Editing an antibody Fv against a Carboxydothermus nucleoid-associated protein

The starting design is an antibody Fv, a paired VH and VL, with no position on its target that the modelling can settle on. The target is a nucleoid-associated protein from Carboxydothermus, or possibly one domain of it. All structures and changes in binding described here are computed, not measured.

Target: MVSKGKQEVEKLDLDKLLAQGKKELLAKKIETVSPGGGIKVVLNGLMEVMEIKISPSLFKEEKVEYLEKLLKETFNLAAKRAQKIIAEEVEKNLSNSPLSNLFNLFG

Starting design: VH: QVQLVQSGAEVKKPGASVKVSCKASGYTFIVRSYHWVRQAPGQGLEWMGEIFPFFGTTNYNEKFKSRVTMTRDTSTSTVYMELSSLRSEDTAVYYCAREESDNHLGLWGQGTTVTVSS VL: DIQMTQSPSSLSASVGDRVTITCRASQGINNYLAWYQQKPGKAPKLLIYSGSKLHTGVPSRFSGSGSGTDFTFTISSLQPEDIATYYCQQGALDTPTFGQGTKLEIK

In silico complex, binder last:
Amino acid sequence: MVSKGKQEVEKLDLDKLLAQGKKELLAKKIETVSPGGGIKVVLNGLMEVMEIKISPSLFKEEKVEYLEKLLKETFNLAAKRAQKIIAEEVEKNLSNSPLSNLFNLFG
Amino acid sequence: QVQLVQSGAEVKKPGASVKVSCKASGYTFIVRSYHWVRQAPGQGLEWMGEIFPFFGTTNYNEKFKSRVTMTRDTSTSTVYMELSSLRSEDTAVYYCAREESDNHLGLWGQGTTVTVSS
Amino acid sequence: DIQMTQSPSSLSASVGDRVTITCRASQGINNYLAWYQQKPGKAPKLLIYSGSKLHTGVPSRFSGSGSGTDFTFTISSLQPEDIATYYCQQGALDTPTFGQGTKLEIK
Repeated sequence: MVSKGKQEVEKLDLDKLLAQGKKELLAKKIETVSPGGGIKVVLNGLMEVMEIKISPSLFKEEKVEYLEKLLKETFNLAAKRAQKIIAEEVEKNLSNSPLSNLFNLFG
Repeated sequence: QVQLVQSGAEVKKPGASVKVSCKASGYTFIVRSYHWVRQAPGQGLEWMGEIFPFFGTTNYNEKFKSRVTMTRDTSTSTVYMELSSLRSEDTAVYYCAREESDNHLGLWGQGTTVTVSS
Repeated sequence: DIQMTQSPSSLSASVGDRVTITCRASQGINNYLAWYQQKPGKAPKLLIYSGSKLHTGVPSRFSGSGSGTDFTFTISSLQPEDIATYYCQQGALDTPTFGQGTKLEIK
């Protein structure tokens, strides 16, 4: 019976930690640059696009299909990096939680 | 001490499938990417794909995309690689490896030999 | 995909020699380059990451340099236990790729 009460308290505290982690993720910036440097994409930790920069030479020298391919690849890499940042932030908040100390005591 | 322990050697016939497991120790399993790299006899290293257990998202080498499936079981801290429609060219040692950051692989399993023969 | 070309494909050197292996990327990869050592029958072992950073526990006789497209791996004084095949690997975008390997032998 005591274990049920602890599970409910731990669940509520996890929700608060995720909300705090969301705030910290908003402050993160993930910069990704394409091979050759022609495209830069900046996401925040919630995967919102903060900035896109495209080299003018890509407009003058390349077909639109190449630009589209390079943008797709750059965004996909940015998204993968953001996923790892999200996971790291969640892990950090769980490790710093008072609940993680309680788990260690029982463990 | 974190370790990656892979399933044992497999002998398969052409056209069959193989599923290799890779069990990670430690509680950081779901927040690290796991990669599969194979090595044919006498050959170099060939990247097959990766899985990120937290989201279950995968990224496959286009060469294998139609035949490879990577999955995970978070309750056992295990990732899997399944390769279907096997042919003799798929004979290799299959490694799992954990990414430390930016796709560099700091921790490797012992490898699983898969032999495909008539 | 980004192609990685190692040179040489094999070499033979004496204990105490300085050994240099190069790796060239088909496109700029900034410093997203790692070096691995693989001994016969064993899994690869990470030596260098981010072009020049030593992985934990790796002897200081191993070093890496370069950025962009041209990278160099150096063993300052070859030891008998350094007999292995060495691989470079890029992790910049999309599909990580390995060089074809450099087999190092002792004379």

Numbering runs sequentially along each chain, rather than by an antibody scheme. Binder residues are marked VH or VL, and unmarked residues are the target's.

Round 1 makes VH F55L in CDR-H2, VH E99G in CDR-H3 and VL L93V in CDR-L3, and predicted binding is reduced. Two hydrophobic side chains shrink and an acid disappears. Neither version docks reliably, so contacts cannot explain the drop.

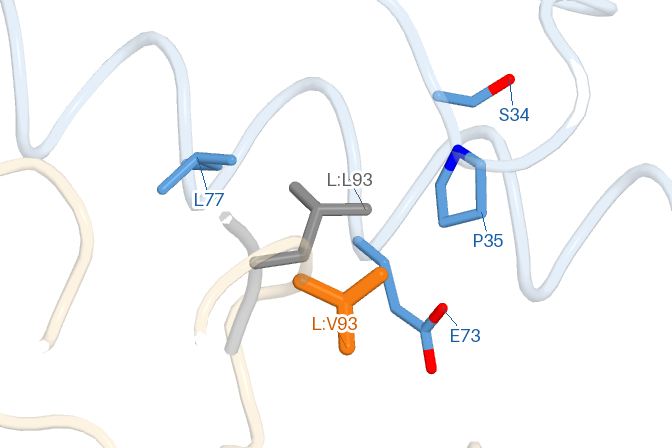
VL L93V near P35, E73 and L77, with the old side chain gray, the new one orange and target residues blue. Here and below, any dashes link polar atoms that lie close in one sampled model; the description keeps to bonds found in a majority of the models.

Round 2 combines VH F52A, F55L and E99R, with predicted binding reduced. CDR-H2 gives up two aromatic rings and a CDR-H3 charge is reversed, while the placement stays uncertain.

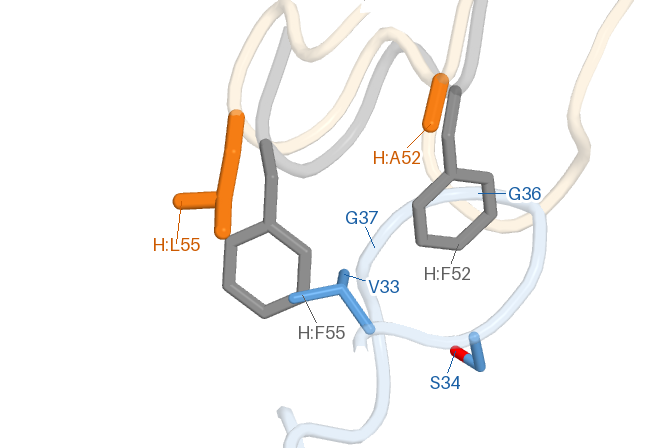
VH F52A and F55L near V33, S34, G36 and G37, with the old binder laid onto the new pose.

In round 3, VH F54L, VH E99S and VL D94N reduce predicted binding. They remove a ring from CDR-H2 and an acid from each third CDR, without producing a definite interface.

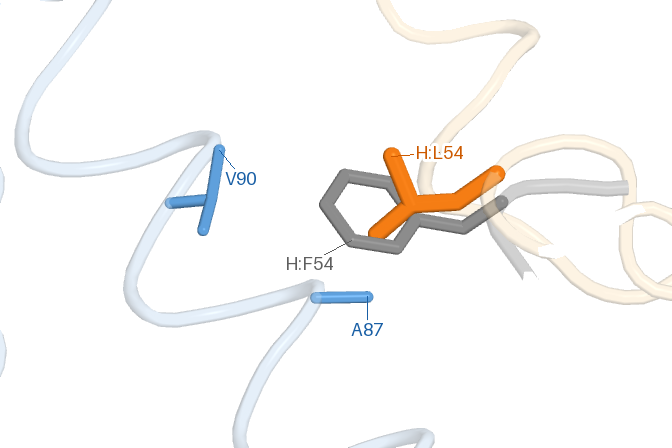
VH F54L near A87 and V90.

Round 4 tries VH R32S, VH T57A and VL A92V. Predicted binding is reduced. CDR-H1 loses a positive charge, CDR-H2 loses a hydroxyl and CDR-L3 gains a little bulk, but there are no dependable contacts to compare.

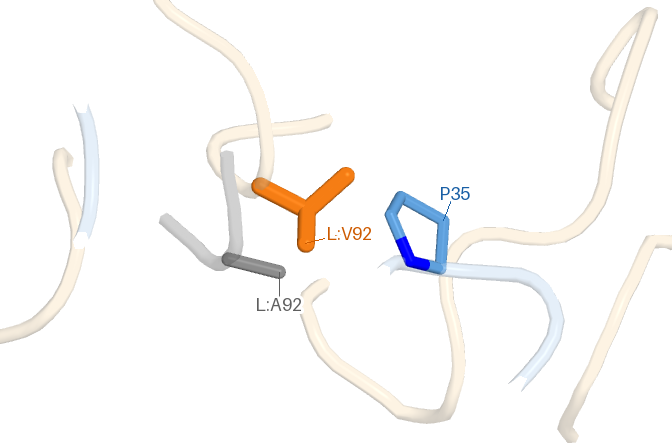
VL A92V near P35.

With VH F52Y, F54D and N59R in round 5, predicted binding is reduced. A hydroxyl and two charges make CDR-H2 more polar, and the Fv still finds no clear site.

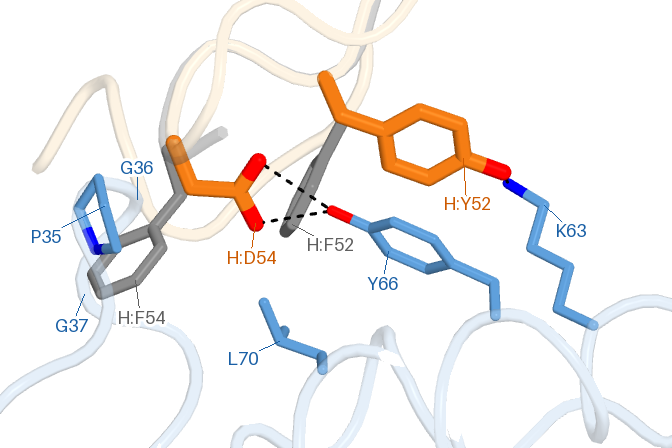
VH F54D and F52Y near P35, G36, G37, K63, Y66 and L70, with the old binder laid onto the new pose.

Round 6 brings VH E50S, F54M and F55Y, which reduce predicted binding. CDR-H2 loses an acid, trades one ring for a flexible chain and gains a hydroxyl on another. The pose remains unresolved.

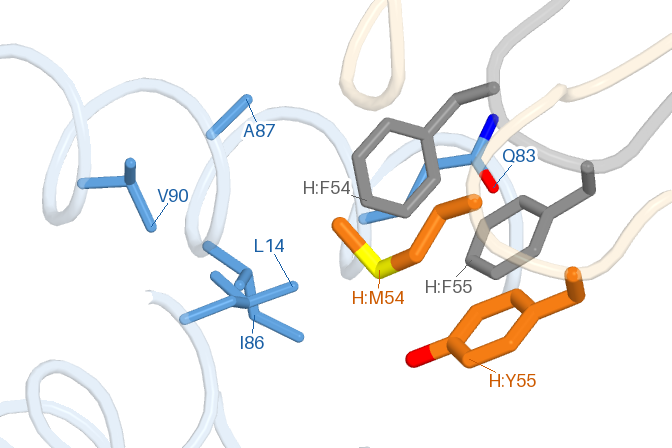
VH F54M and F55Y near L14, Q83, I86, A87 and V90.

For round 7 the edits are VH T28H, T57Q and E99Q, and predicted binding is reduced. Each heavy-chain CDR receives a different polar group, with no reliable docking to interpret. Every design that replaces VH E99 has so far fared worse, though always with other edits present.

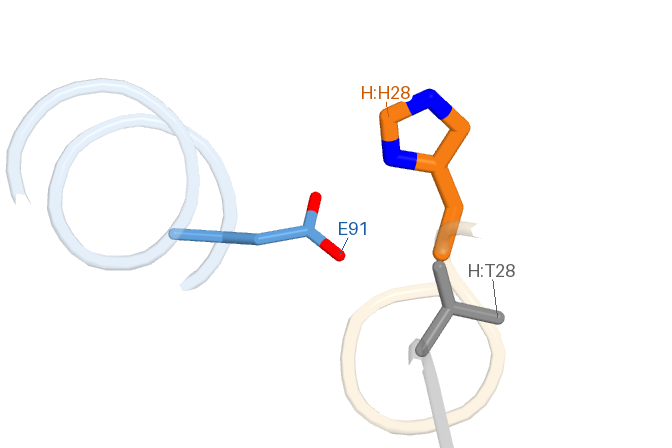
VH T28H near E91.

Round 8, with VH E50D, VH F54L and VL Y32S, reduces predicted binding. These shorten an acid and remove rings from CDR-H2 and CDR-L1. The placement is still in doubt, and the starting design remains the best design so far.

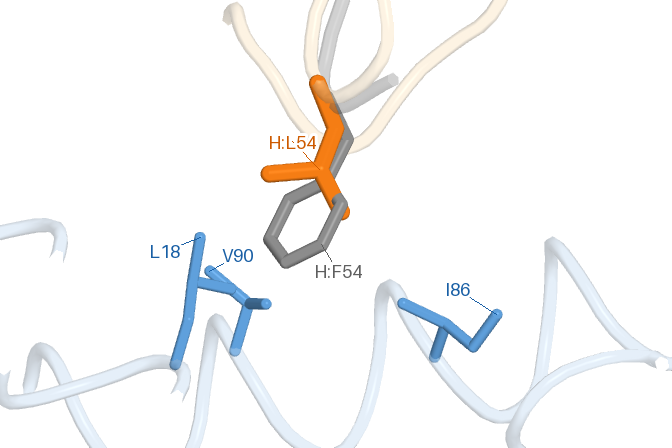
VH F54L near L18, I86 and V90, with the old binder laid onto the new pose.

Round 9 makes VH S33R, VH T57S and VL G28A, and predicted binding is improved. The Fv now takes a defined position against a target helix. In CDR-H1, VH R33 lies along K80 and hydrogen-bonds to its backbone and to Q83. Arginine has a reach that serine lacks, which may outweigh the cost of sitting near a positive lysine. VH S57 has no persistent contact, and VL A28 only grazes the loop at P35 and G36. The arginine is the likeliest contributor, but it is not tested alone. All three edits carry forward.

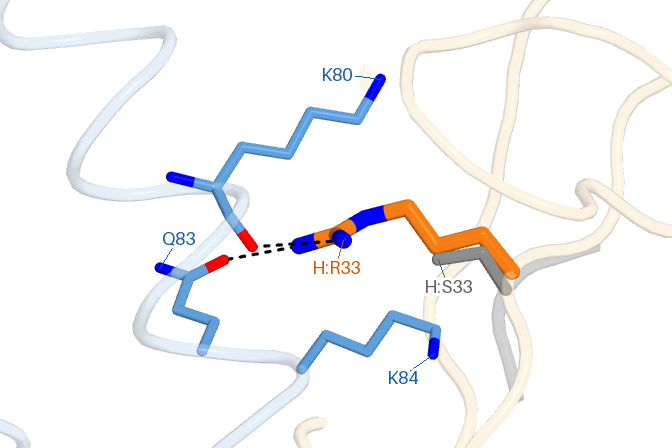
VH S33R near K80, Q83 and K84.

In round 10, VL A28G, L93S and D94L improve predicted binding. The restored glycine in CDR-L1 makes a backbone-to-backbone hydrogen bond with G36, perhaps because the two loops can approach more closely without the methyl group. In CDR-L3, VL S93 gives up the old leucine's packing on E73 and just brushes P35 and L77. VL L94 trades the aspartate's hydrogen bond to N76 for packing across E73, N76 and L77, a patch that seems to suit a nonpolar side chain.

Elsewhere, VH S57 gains a hydrogen bond to Q83, VH E100 gains a backbone hydrogen bond to K84, and VL I2 settles against P35. Hydrogen bonds are lost from VH R33 to Q83, VL Q27 to K69 and VL N30 to P35. This becomes the best design so far.

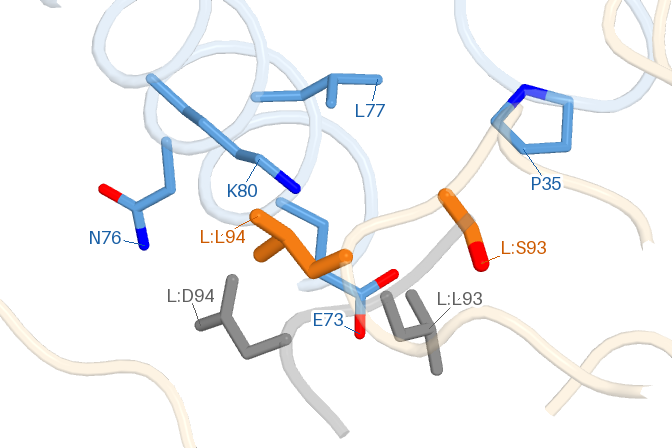
VL D94L and L93S near P35, E73, N76, L77 and K80.

Round 11 introduces VH V31L, R33Y and F52D. Predicted binding is sharply reduced, and the defined pose is lost. Before the edits, VH V31 rests on A87 and E91, VH R33 holds K80, and VH F52 covers Q83, K84 and A87. Replacing that ring with a small acid plausibly costs packing, but with three contacts disturbed together the blame cannot be assigned.

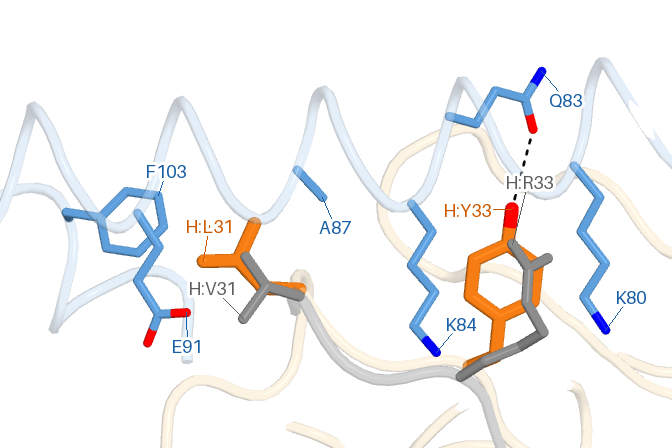
VH R33Y and V31L near K80, Q83, K84, A87, E91 and F103.

With VH R33W, VH S57H and VL Y32D in round 12, predicted binding is reduced. The tryptophan keeps the hydrogen bond to the K80 backbone, removes the like-charge pairing and packs on K80 and Q83, while VH I30 gains contact with F106. However, VH H57 only leans on Q83 where serine made a hydrogen bond, and VL D32 loses the tyrosine's hydrogen bond to R81. Aspartate has a suitable charge but may be too short to use it. These two losses may outweigh anything the tryptophan offers.

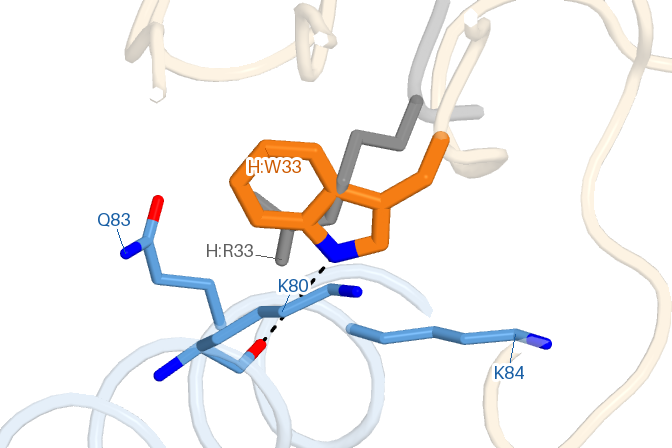
VH R33W near K80, Q83 and K84.

Round 13 pairs VH S101T and D102F with VL N30Q, and predicted binding is improved. The aspartate in CDR-H3 has no lasting contact, whereas VH F102 packs against L77, K80, R81 and K84. Lysine and arginine have long hydrocarbon stems, so even this positive surface can accommodate a ring. VH T101 skims K84 as the serine does, and VL Q30 comes just within reach of V33, so the phenylalanine probably contributes most. VH R32 also gains a salt bridge to E91, while VH T28 leaves E91 and VH F54 leaves A87. All three edits join the best design so far.

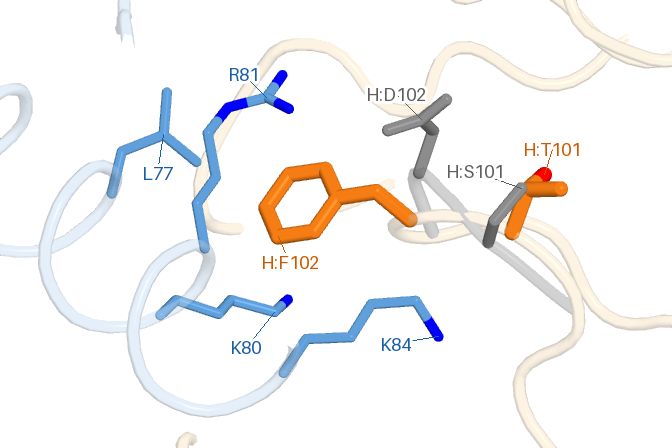
VH D102F and S101T near L77, K80, R81 and K84.

In round 14, VH I30L, R32T and F52R greatly reduce predicted binding. VH L30 loses the isoleucine's contact with F106, and VH T32 cannot replace the salt bridge to E91. VH R52 hydrogen-bonds to Q83 and packs on Q83 and G107, but no longer covers K84 and A87. Packing also disappears between VH V31 and E91, VH E50 and K80, and VH F54 and V90, suggesting a looser fit along the helix.

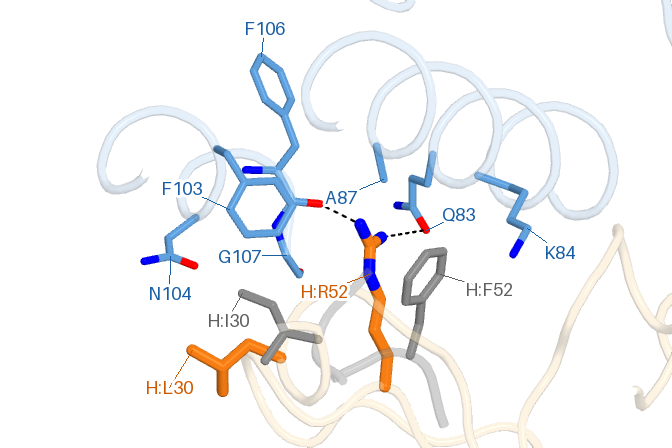
VH F52R and I30L near Q83, K84, A87, F103, N104, F106 and G107.

Round 15 tries VH R32K, R33G and S57I, with predicted binding reduced. Lysine keeps the charge but loses the bridge to E91, so arginine's reach or geometry may matter. Glycine abandons K80, and isoleucine cannot make serine's hydrogen bond to Q83. VH F55 also loses I86, and VH E100 loses its bond to K84. A new salt bridge from VH E50 to K84, with packing by VH F54 on A87 and VL Q30 on V33, apparently does not compensate.

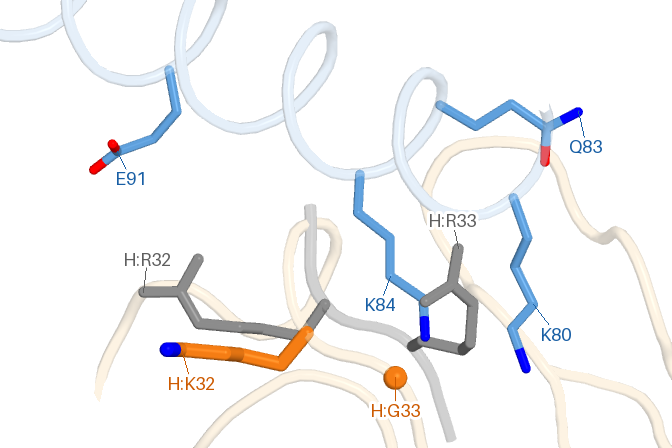
VH R33G and R32K near K80, Q83, K84 and E91.

Round 16 makes VH E100I, VH F102Y and VL Y32W. Predicted binding is reduced by a wide margin. VH I100 loses the backbone hydrogen bond to K84, and neighbouring VH E99 loses its salt bridge to that lysine. VH Y102 gains a hydrogen bond to the R81 backbone but no longer packs on L77 or K80, perhaps because its hydroxyl repositions the ring. VL W32 still lies against R81, without the tyrosine's hydrogen bond. VH F54 regains A87, but the edits seem to unsettle the grip around R81 and K84.

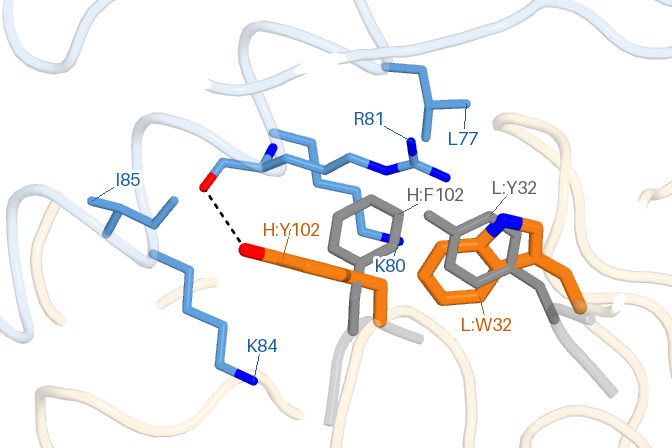
VH F102Y and VL Y32W near L77, K80, R81, K84 and I85.

In round 17, VH F29I, VH T101I and VL Y32R reduce predicted binding. The heavy-chain edits alter only marginal contacts, with VH I29 brushing E91 instead of F106 and G107, and VH I101 leaving K84. VL R32 replaces the tyrosine's packing and hydrogen bond with a positive charge beside R81, a likely penalty. VH E99 moves its salt bridge from K84 to K80, and VH E100 loses its bond to K84. VH R33 regains Q83 and VH F54 regains A87, apparently to too little effect.

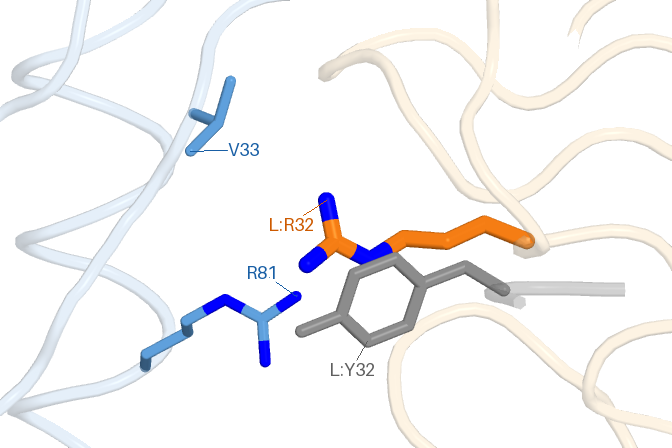
VL Y32R near V33 and R81.

The best design overall is the one from round 13. It differs from the start by VH S33R, T57S, S101T and D102F, and VL N30Q, L93S and D94L. Its predicted binding is greatly improved over the start, though the modelled interface carries only moderate confidence.

Final design: VH: QVQLVQSGAEVKKPGASVKVSCKASGYTFIVRRYHWVRQAPGQGLEWMGEIFPFFGSTNYNEKFKSRVTMTRDTSTSTVYMELSSLRSEDTAVYYCAREETFNHLGLWGQGTTVTVSS VL: DIQMTQSPSSLSASVGDRVTITCRASQGIQNYLAWYQQKPGKAPKLLIYSGSKLHTGVPSRFSGSGSGTDFTFTISSLQPEDIATYYCQQGASLTPTFGQGTKLEIK

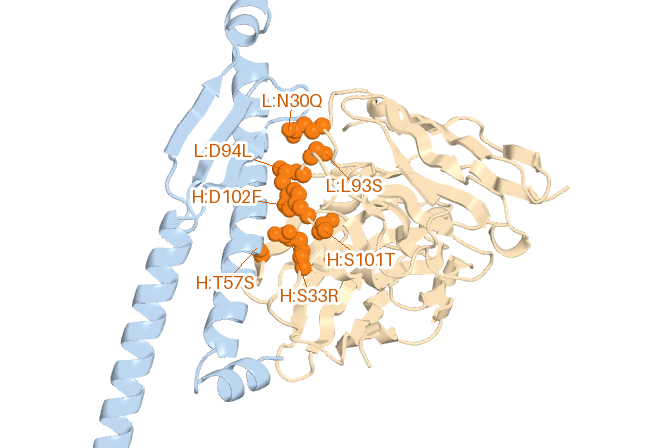
The whole final complex, with the target pale blue, the binder pale orange and side chains that differ from the start as orange spheres.

For this target, the predictions favor covering the helical face from E73 to E91 with nonpolar side chains, supported by well-placed polar contacts. VH F102 lies across L77, K80, R81 and K84, and VH F52 covers Q83, K84 and A87. VH F54, VH F55 and VL L94 extend the packing to V90, I86 and the patch around N76. At the edges, VH T28, I30 and V31 meet F103 and F106, and a glycine at VL 28 sits against the G36 backbone.

The favored polar groups are acids at VH 50 and 99 for K80 and K84, arginine at VH 32 for E91, a long hydrogen-bond donor at VH 33 for the K80 backbone, serine at VH 57 for Q83, and tyrosine at VL 32 for R81. Since the edits come in groups, these preferences are inferences. The predictions argue against replacing VH F52 or VL Y32 with charged residues, stripping the side chain from VH 33, or assuming that a close relative, such as lysine at VH 32 or tyrosine at VH 102, will keep the original contacts.